Antibody variants against UPF0102 protein C7381_104130

Our target was UPF0102 protein C7381_104130 from Tissierellia, or possibly one domain of it.

Target sequence: MKSNNKIVGNLGEDMAAEYLEKHGYMIFKRNYRNRYGEVDIIAIKDEFLVFVEVKARKNRMFGNPQDAVDDEKIRHIVDVSDGFMREMNWSDITVRFDIVEIVFDENYINHIENAFYSYR

Starting Fv, with heavy (HC) and light (LC) chains each numbered sequentially: VH: EVQLVQSGPEVKKPGASIKVSCRASGYISPSEIVTWVRQAPGQGLEWMGWINPRIGITNSAQKFQGRVTMTTDTSTSTAYMEVRSLRSDDTAVYYCARFSLVTVPTDDDDYWGQGTLVTVSS VL: DIVMTQSPLSLPVTLGQPASISCRSSRGPLYSSGRNNLNWFQQRPGQSPRRLIHNLSNRDSGVPDRFSGSGSRTDFTLKISRVEAEDVGVYYCMQQDYTDLTFGQGTKVEIK

Predicted complex (target, then binder):
């Protein structure tokens, strides 16, 4: 059986993708994985290729979704983005790293643009 | 009004390549992509790929990956689609089209070029 | 890969009568909400395609209200409430899987 955390995560990713599309984002891929890890959503907006981490939970009992993503996760997402660019043979594209926070019991969605930067 | 004008018909031999052009006139939303679709004689529509003219990012149907190159020249509002290593079964009318790919309702209409017949024969 | 299956492939119709075209997707909706980007295109003889319906049921500009789209999950329908002579042509459903597009085989509508 799926755990409640897995069910919440799956619904959160769907909601994030729909929210982004309603705000003019074109979803390119979901749940992309390479040797460096995975990223929940890859989207395109204007001149940006946007890598999105979705943070979803039922309520705030266990902390706020907007709490900082740890440095290890940041490194993995940045490395995933580099791998994706190489796989597509793309260069000279402006990359952006975003977070979408969701708290289901509050019907709360917050999209944080430029939530973190490449550490280089 | 928006119009898409494609290059004229061509006859090619197997192994050659073809580059079809698609020039837009009128206003084009910056978020619109250019989609390429082909139609073999007596057959249905087949999606080939798209290019986002603003960022230059492309996506192609698996069948065409490695054989198709899509580019744009924003200074002339022209998109290009090249098919390499042509075969006789690449004989088709090639269309360019512009429309939004979002899954939410939009006010945007689609626009299609007139089609470019490419005949591949010896 | 998504397969879009239309039926019928050939649809002879009588002027003034209704017509209905079915389209079935091999893949369910993209979202748990059931939302799907299903479109219908018309190609009149000798012409480029034209979109009639986007996002399941929304008519494009200038499309007569005799055309309507409906459906859910994997089963979709285009209806023409009263067929007119100008409706002759081939109709295609198309589903978007995020950025990948898939057309059905087409349904040829002709006046009998």
């Amino acid at each position: 059986m799926k755990s409640n955390n897995k069910i919440v995560g799956n619904l959160g990713e769907d909601m994030a993708a729909e929210y982004l599309e309603k705000h003019g984002y074109m979803i390119f891929k979901r749940n992309y994985r390479n040797r460096y890890g995975e990223v929940d959503i890859i989207a395109i907006k204007d001149e940006f290729l946007v890598f999105v981490e979705v943070k979803a939970r039922k309520n705030r009992m266990f902390g706020n979704p907007q709490d900082a993503v740890d440095d290890e996760k940041i490194r993995h997402i940045v490395d995933v983005s580099d791998g994706f660019m190489r796989e597509m043979n793309w260069s000279d594209i402006t990359v952006r790293f975003d977070i979408v926070e969701i708290v289901f019991d509050e019907n709360y969605i917050n999209h944080i643009e430029n939530a973190f930067y490449s550490y280089r | 009004e928006v119009q898409l004008v494609q290059s004229g018909p061509e006859v090619k031999k197997p192994g050659a390549s073809i580059k079809v052009s698609c020039r837009a006139s009128g206003y084009i939303s910056p978020s619109e992509i250019v989609t390429w679709v082909r139609q073999a004689p007596g057959q249905g529509l087949e999606w080939m790929g798209w290019i986002n003219p603003r960022i230059g990012i492309t996506n192609s149907a698996q069948k065409f990956q490695g054989r198709v190159t899509m580019t744009t020249d924003t200074s002339t509002s022209t998109a290009y689609m090249e098919v390499r290593s042509l075969r006789s079964d690449d004989t088709a009318v090639y269309y360019c089209a512009r429309f939004s790919l979002v899954t939410v309702p939009t006010d945007d209409d689609d626009y299609w070029g007139q089609g470019t017949l490419v005949t591949v024969s010896s | 890969d998504i397969v879009m299956t239309q039926s019928p492939l050939s649809l002879p119709v009588t002027l003034g009568q209704p017509a209905s075209i079915s389209c079935r997707s091999s893949r369910g909706p993209l979202y748990s909400s059931g939302r799907n980007n299903l479109n219908w295109f018309q190609q009149r003889p000798g012409q480029s395609p034209r979109r009639l319906i986007h996002n399941l049921s929304n008519r494009d500009s200038g499309v007569p209200d005799r055309f309507s789209g409906s459906g859910s999950r994997t089963d979709f329908t285009l209806k023409i409430s009263r067929v007119e002579a100008e409706d002759v042509g081939v109709y295609y459903c198309m589903q978007q899987d995020y950025t990948d597009l898939t057309f059905g085989q087409g349904t040829k509508v002709e006046i009998k």

Every structure and binding outcome here was predicted by computation, and none has been measured.

1. We began with HC R54H, and the prediction was strongly unfavorable. In the starting design, our first template, HC Arg54 reached from CDR-H2 to an acidic loop on the target, packing against Asp46 and forming salt bridges with Asp46 and Glu47. Histidine is shorter, more rigid and mostly uncharged. The variant gave no reliable pose, so we could not tell whether the trouble lay in the lost charge, the fit of the ring, or both. The template stayed as it was.

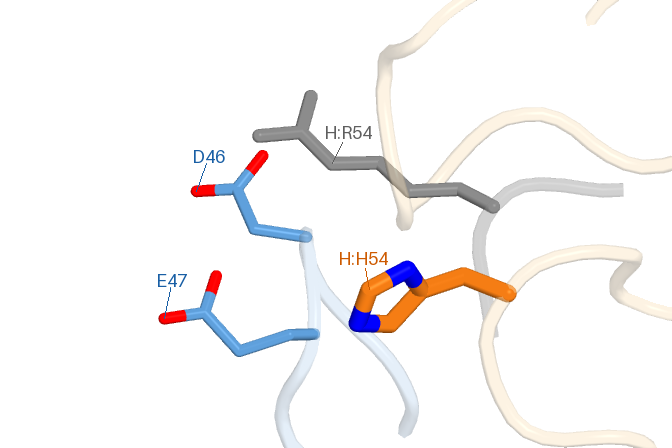
HC R54H near target Asp46 and Glu47, with the old side chain in gray, the new one in orange and target residues in blue. Each close-up shows one of several predicted models, with close polar atoms joined by dashes; the description keeps to bonds found in a majority of the models.

2. The variant bearing HC I57T was predicted to underperform the template by a wide margin. HC Ile57, also in CDR-H2, had rested on a hydrophobic cluster made of the target's Ile44, Trp90 and Ile93. Threonine keeps the branched shape, but it is smaller and brings a hydroxyl that such a surface would do little to satisfy. That mismatch was a plausible cause, though the modelled complex was too uncertain to show new contacts. We kept the isoleucine.

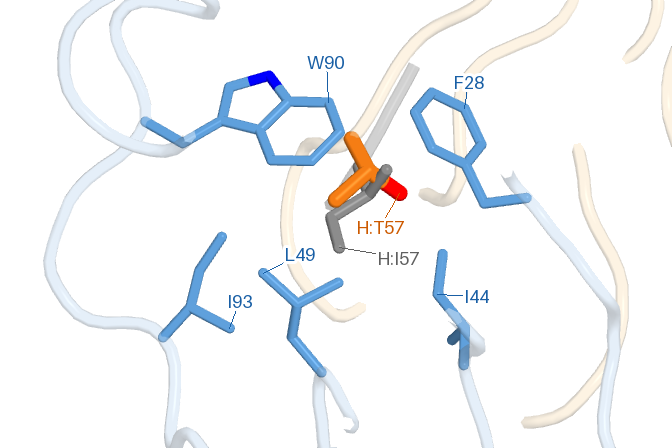
HC I57T beside target Phe28, Ile44, Leu49, Trp90 and Ile93.

3. With HC V102T, in CDR-H3, the antibody was predicted to bind more tightly. HC Val102 had only grazed the target's Glu21 and Tyr25, and the threonine grazed just Glu21. Trading a methyl for a hydroxyl may suit the neighborhood of a charged carboxylate, but no hydrogen bond from the threonine appeared, and its contacts did not really explain the gain. This variant became the template.

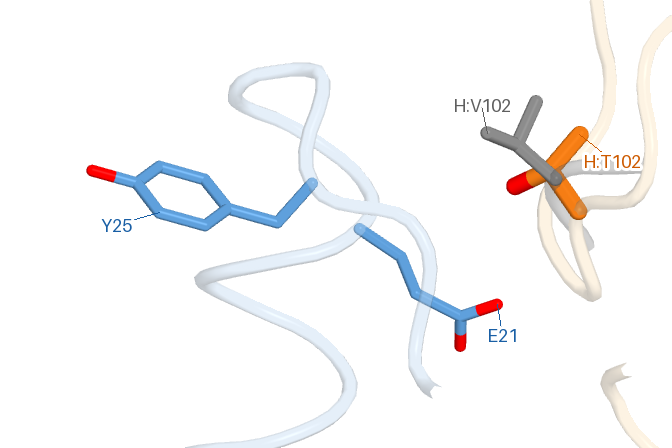
HC V102T near target Glu21 and Tyr25.

4. HC V104H and LC Y31R, placed together in the template, shifted predicted binding sharply for the worse. Both sites faced a charged helix on the target. In CDR-H3, HC Val104 had packed against Glu21 and Lys22, whereas histidine kept only Lys22. In CDR-L1, LC Tyr31 had lain across Asp14, Ala17 and Glu18 and hydrogen-bonded to Glu21; arginine exchanged all that for a salt bridge to Glu21.

The neighbors changed too. HC Thr103 and LC Arg35 lost their packing on the helix, LC Ser32 traded its backbone hydrogen bond to target Asp14 for simple packing, and LC Tyr98 picked up target Glu21. The new salt bridge apparently could not make up for the disturbance, but this variant could not assign blame to either swap. We carried neither forward.

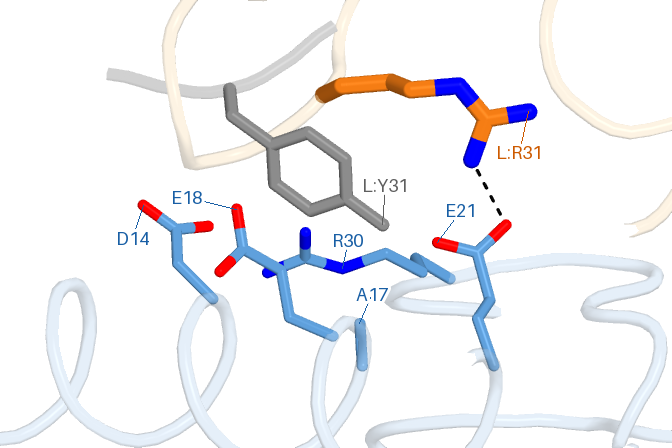
LC Y31R with target Asp14, Ala17, Glu18, Glu21 and Arg30.

5. With HC N52Y and LC G34S, predicted binding came out stronger than for the template. HC Asn52, in CDR-H2, had scarcely reached the target's Ile44. Tyrosine packed against both Ile44 and Asp46 and hydrogen-bonded to the Asp46 backbone, a natural role for a ring with a polar tip where a hydrophobic strand leads into a loop. In CDR-L1, LC Gly34 had made no lasting contact, and serine only brushed target Glu18. Meanwhile, LC Tyr31 left the target's Asp14, Ala17 and Glu18 for Arg30. The new HC tyrosine offered the more obvious explanation, but the swaps were not tested separately, and both entered the template.

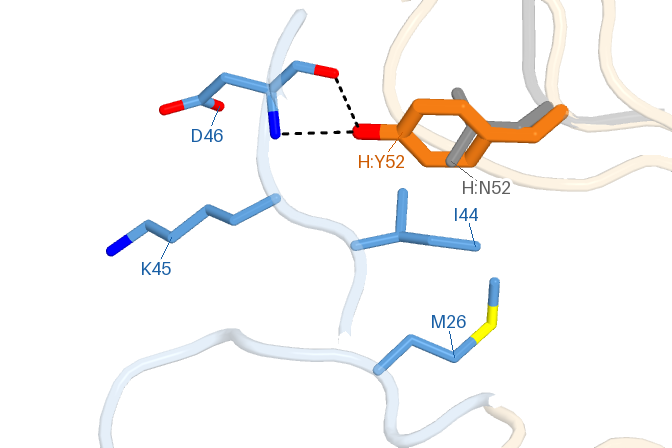
HC N52Y alongside target Met26, Ile44, Lys45 and Asp46.

6. For LC Y31K, the prediction was essentially no effect. LC Tyr31 now packed only on the target's Arg30, and lysine made just glancing contact with Arg30 and Asp14. Elsewhere, LC Arg35 gained packing on target Glu21, while HC Thr103 lost a hydrogen bond to it. The aromatic ring seemed to contribute little in this template, which we left unchanged.

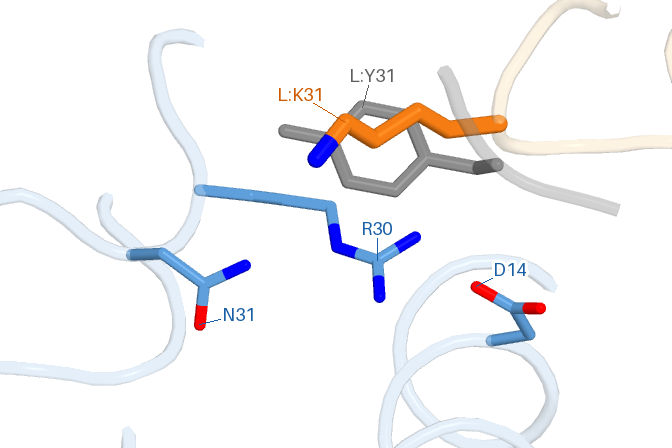
LC Y31K near target Asp14, Arg30 and Asn31.

7. The variant bearing HC S31H and HC Y52F underperformed the template in the prediction. In CDR-H1, HC Ser31 had lightly touched the target's Asp46, and histidine brushed Gly24 instead. At HC position 52, phenylalanine still packed on target Ile44, but it lost both the packing on Asp46 and the hydrogen bond to that residue's backbone. LC Tyr31 also let go of target Arg30. This was consistent with a useful role for the HC Tyr52 hydroxyl, although the histidine could have shared the responsibility. Neither swap was kept.

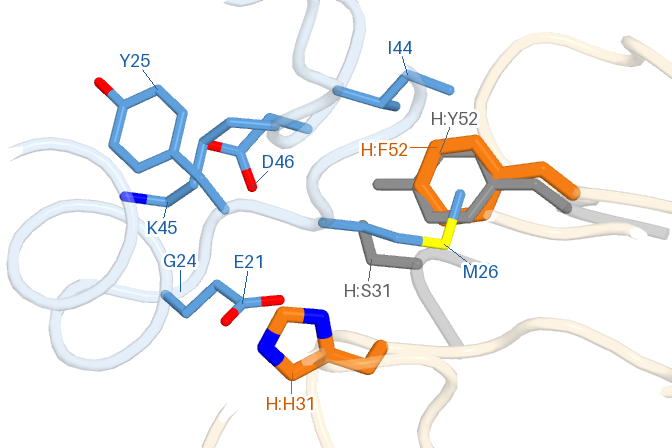
HC Y52F and HC S31H, with target residues including Gly24, Met26, Ile44 and Asp46.

8. With LC Y31E, the antibody was expected to bind much like the template. The tyrosine's packing on target Arg30 disappeared, and glutamate found no steady partner, even with that positive charge nearby. Giving up the contact at no apparent cost again suggested that little depended on it. The tyrosine stayed.

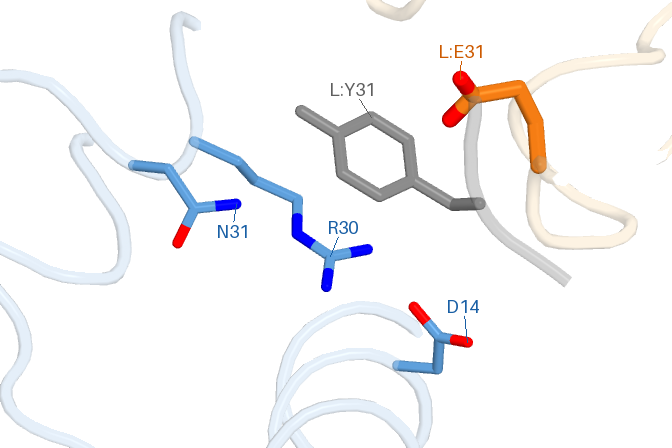
LC Y31E near target Asp14, Arg30 and Asn31.

9. HC I28T, when placed in the template, left predicted binding where it was. This CDR-H1 position had no stable contact with the target as either isoleucine or threonine. The same substitution had been costly at HC position 57, but here there was no hydrophobic contact to lose. We did not adopt it.

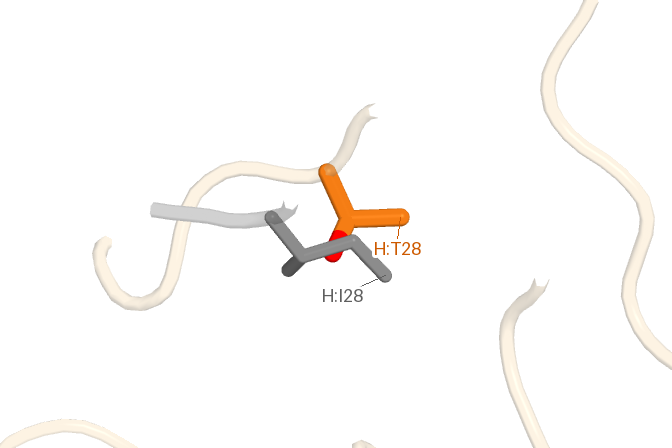
HC I28T, with no target residue close enough to be drawn.

10. With LC Y98R, modelled binding came out weaker than for the template. LC Tyr98, in CDR-L3, had packed on the target's Ile27 and Arg30 and hydrogen-bonded to Arg30. Arginine kept only a faint contact with Arg30. This stretch of target strand carries both Lys29 and Arg30, so a reasonable inference was that another positive charge was unwelcome and formed nothing to replace the tyrosine's contacts. The template was unchanged.

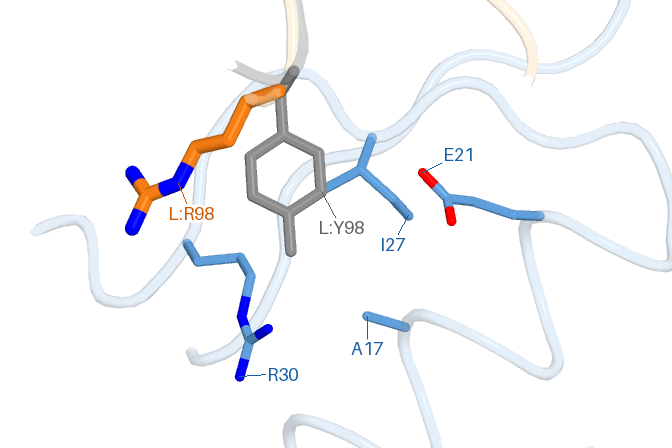
LC Y98R with target Ala17, Glu21, Ile27 and Arg30.

11. LC Y31R, this time alone, had no appreciable predicted effect. It replaced the tyrosine's packing on target Arg30 with a salt bridge to target Glu21, so an attractive-looking ion pair brought no net benefit. The result cast some suspicion on HC V104H in variant 4. However, the template had changed since then, and LC Tyr31 had made more contacts in the earlier one, so the question stayed open. We again kept tyrosine.

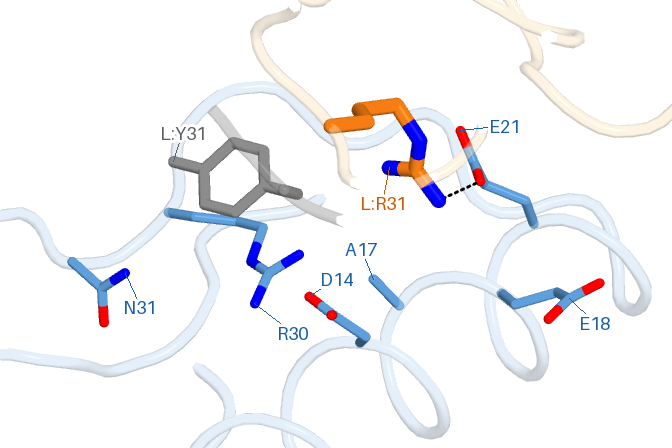
LC Y31R amid target Asp14, Ala17, Glu18, Glu21, Arg30 and Asn31.

12. The variant bearing HC R54N was predicted to fall short of the template. HC Arg54 had packed on both Asp46 and Glu47 of the target. The shorter, neutral asparagine packed on Asp46 and hydrogen-bonded to its backbone, but no longer reached Glu47. LC Tyr98 gained packing on target Phe28 and Lys29. With the rest of CDR-H2 unchanged, these additions apparently did not replace arginine's reach and charge beside the acidic loop, and arginine stayed.

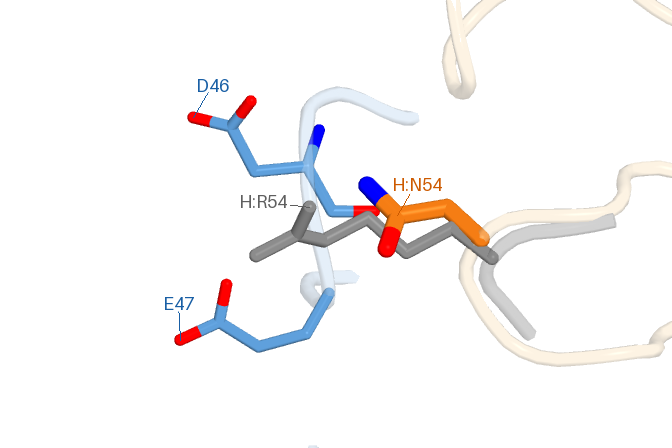
HC R54N beside target Asp46 and Glu47.

13. With LC Y98E, the antibody was predicted to bind more tightly. The tyrosine's packing on target Ile27 and Arg30 gave way to packing on Lys29, and the glutamate hydrogen-bonded to the backbone of Arg30. Recall that arginine at this position had done worse than tyrosine. Together, the two variants suggested that this basic stretch of the target prefers a negative partner, even though no salt bridge was seen. This variant became the template.

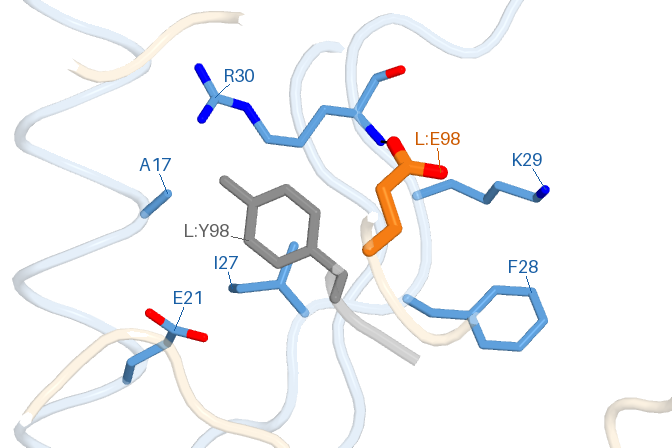
LC Y98E with target residues including Ile27, Phe28, Lys29 and Arg30.

14. Placing LC N36P in the template left computed binding about the same. Neither asparagine nor proline held a contact with the target from this CDR-L1 position. Proline restricts the backbone and removes an amide hydrogen, which the loop seemed to tolerate without benefiting. The swap was set aside.

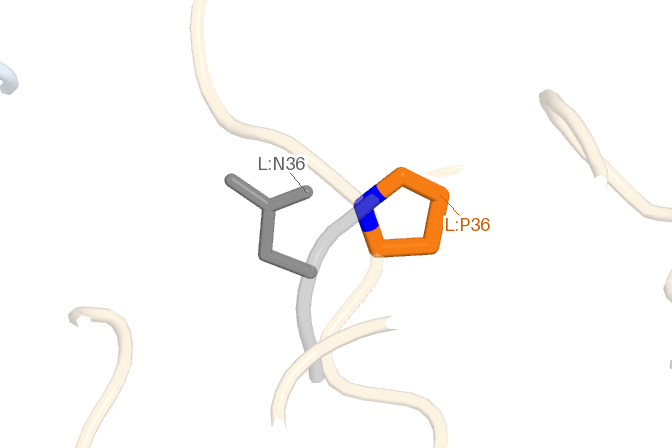
LC N36P, with the old binder laid onto the new pose and no target residue near enough to draw.

15. With HC R54S and HC I55A, predicted binding came out about equal to the template's. HC Arg54 had packed on the target's Asp46 and Glu47 and formed salt bridges to both. Serine gave up those bridges, but packed on Asp46 and hydrogen-bonded to its backbone. Alanine kept the packing of HC Ile55 on target Glu47 and added a backbone-to-backbone hydrogen bond with Asp46. Nearby, HC Tyr52 gained target Met26 and Lys45, and HC Ile57 gained target Leu49.

So the salt bridges were not indispensable. Two small residues may have let CDR-H2 settle closer and recover what was lost, in a way that the lone histidine or asparagine swap had not. With no net gain, we kept the template.

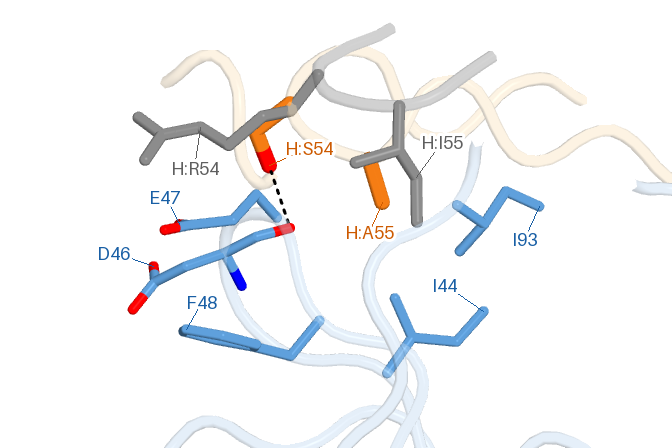
HC I55A and HC R54S with target Ile44, Asp46, Glu47, Phe48 and Ile93.

16. For LC S33R, the prediction was no real change. In the starting design, this CDR-L1 serine had hydrogen-bonded to target Glu18, but in the current template it had no persistent contact. Arginine found none either, despite its length and positive charge, and was not carried forward.

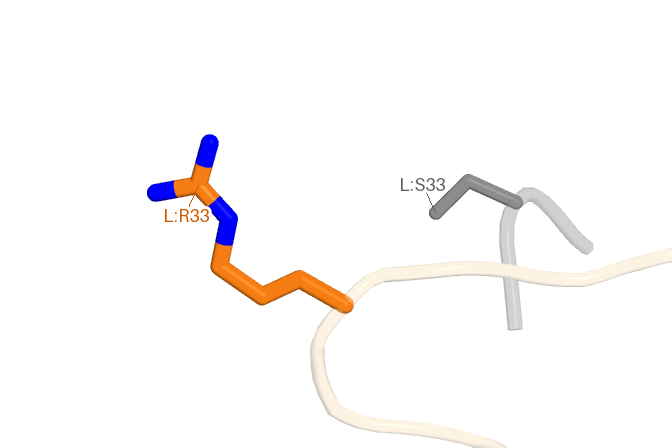
LC S33R, with the old binder laid onto the new pose and no target residue within drawing range.

The best design overall was therefore variant 13, carrying HC N52Y, HC V102T, LC G34S and LC Y98E. It was predicted to bind far better than the starting antibody, and its interface was modelled with confidence.

Final sequence: VH: EVQLVQSGPEVKKPGASIKVSCRASGYISPSEIVTWVRQAPGQGLEWMGWIYPRIGITNSAQKFQGRVTMTTDTSTSTAYMEVRSLRSDDTAVYYCARFSLTTVPTDDDDYWGQGTLVTVSS VL: DIVMTQSPLSLPVTLGQPASISCRSSRGPLYSSSRNNLNWFQQRPGQSPRRLIHNLSNRDSGVPDRFSGSGSRTDFTLKISRVEAEDVGVYYCMQQDETDLTFGQGTKVEIK

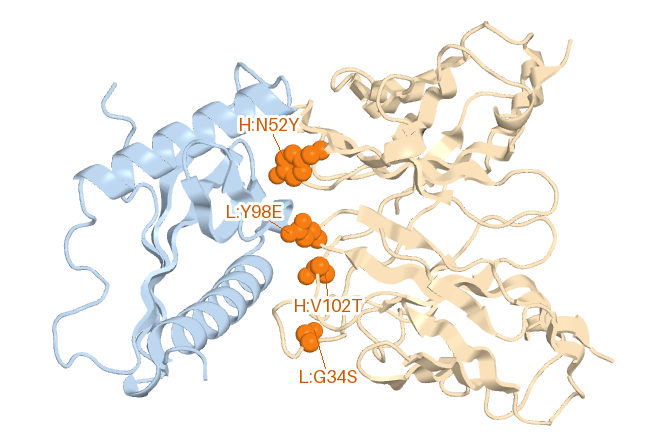
The whole final complex, with the target in pale blue, the binder in pale orange and side chains that differ from the start as orange spheres.

So what did this target want from a binder? The predictions favored a hydrophobic center, with HC Ile57 on the target's Ile44, Trp90 and Ile93. Beside it, HC Ile33, HC Trp50 and LC Thr99 covered target Met26 and Phe28, although those three were never varied. At the target's acidic loop, the favored arrangement had HC Tyr52 offering a ring and a hydroxyl to Asp46, HC Ser31 adding a hydrogen bond, and HC Arg54 pairing with Asp46 and Glu47. Serine and alanine together at HC positions 54 and 55 were a comparable alternative.

Around that center, the predictions favored glutamate at LC position 98, facing the target's Lys29 and Arg30, and threonine over valine at HC position 102. HC Thr103 and HC Val104 held the target helix at Glu21 and Lys22, and LC Ser32 held it at Asp14. Swaps at LC positions 31, 33 and 36 and HC position 28 made little difference in the later templates. The predictions argued against a smaller, polar residue at HC position 57, histidine or asparagine alone at HC position 54, and a positive charge at LC position 98, and they disfavored two pairs: HC V104H with LC Y31R, and HC S31H with HC Y52F.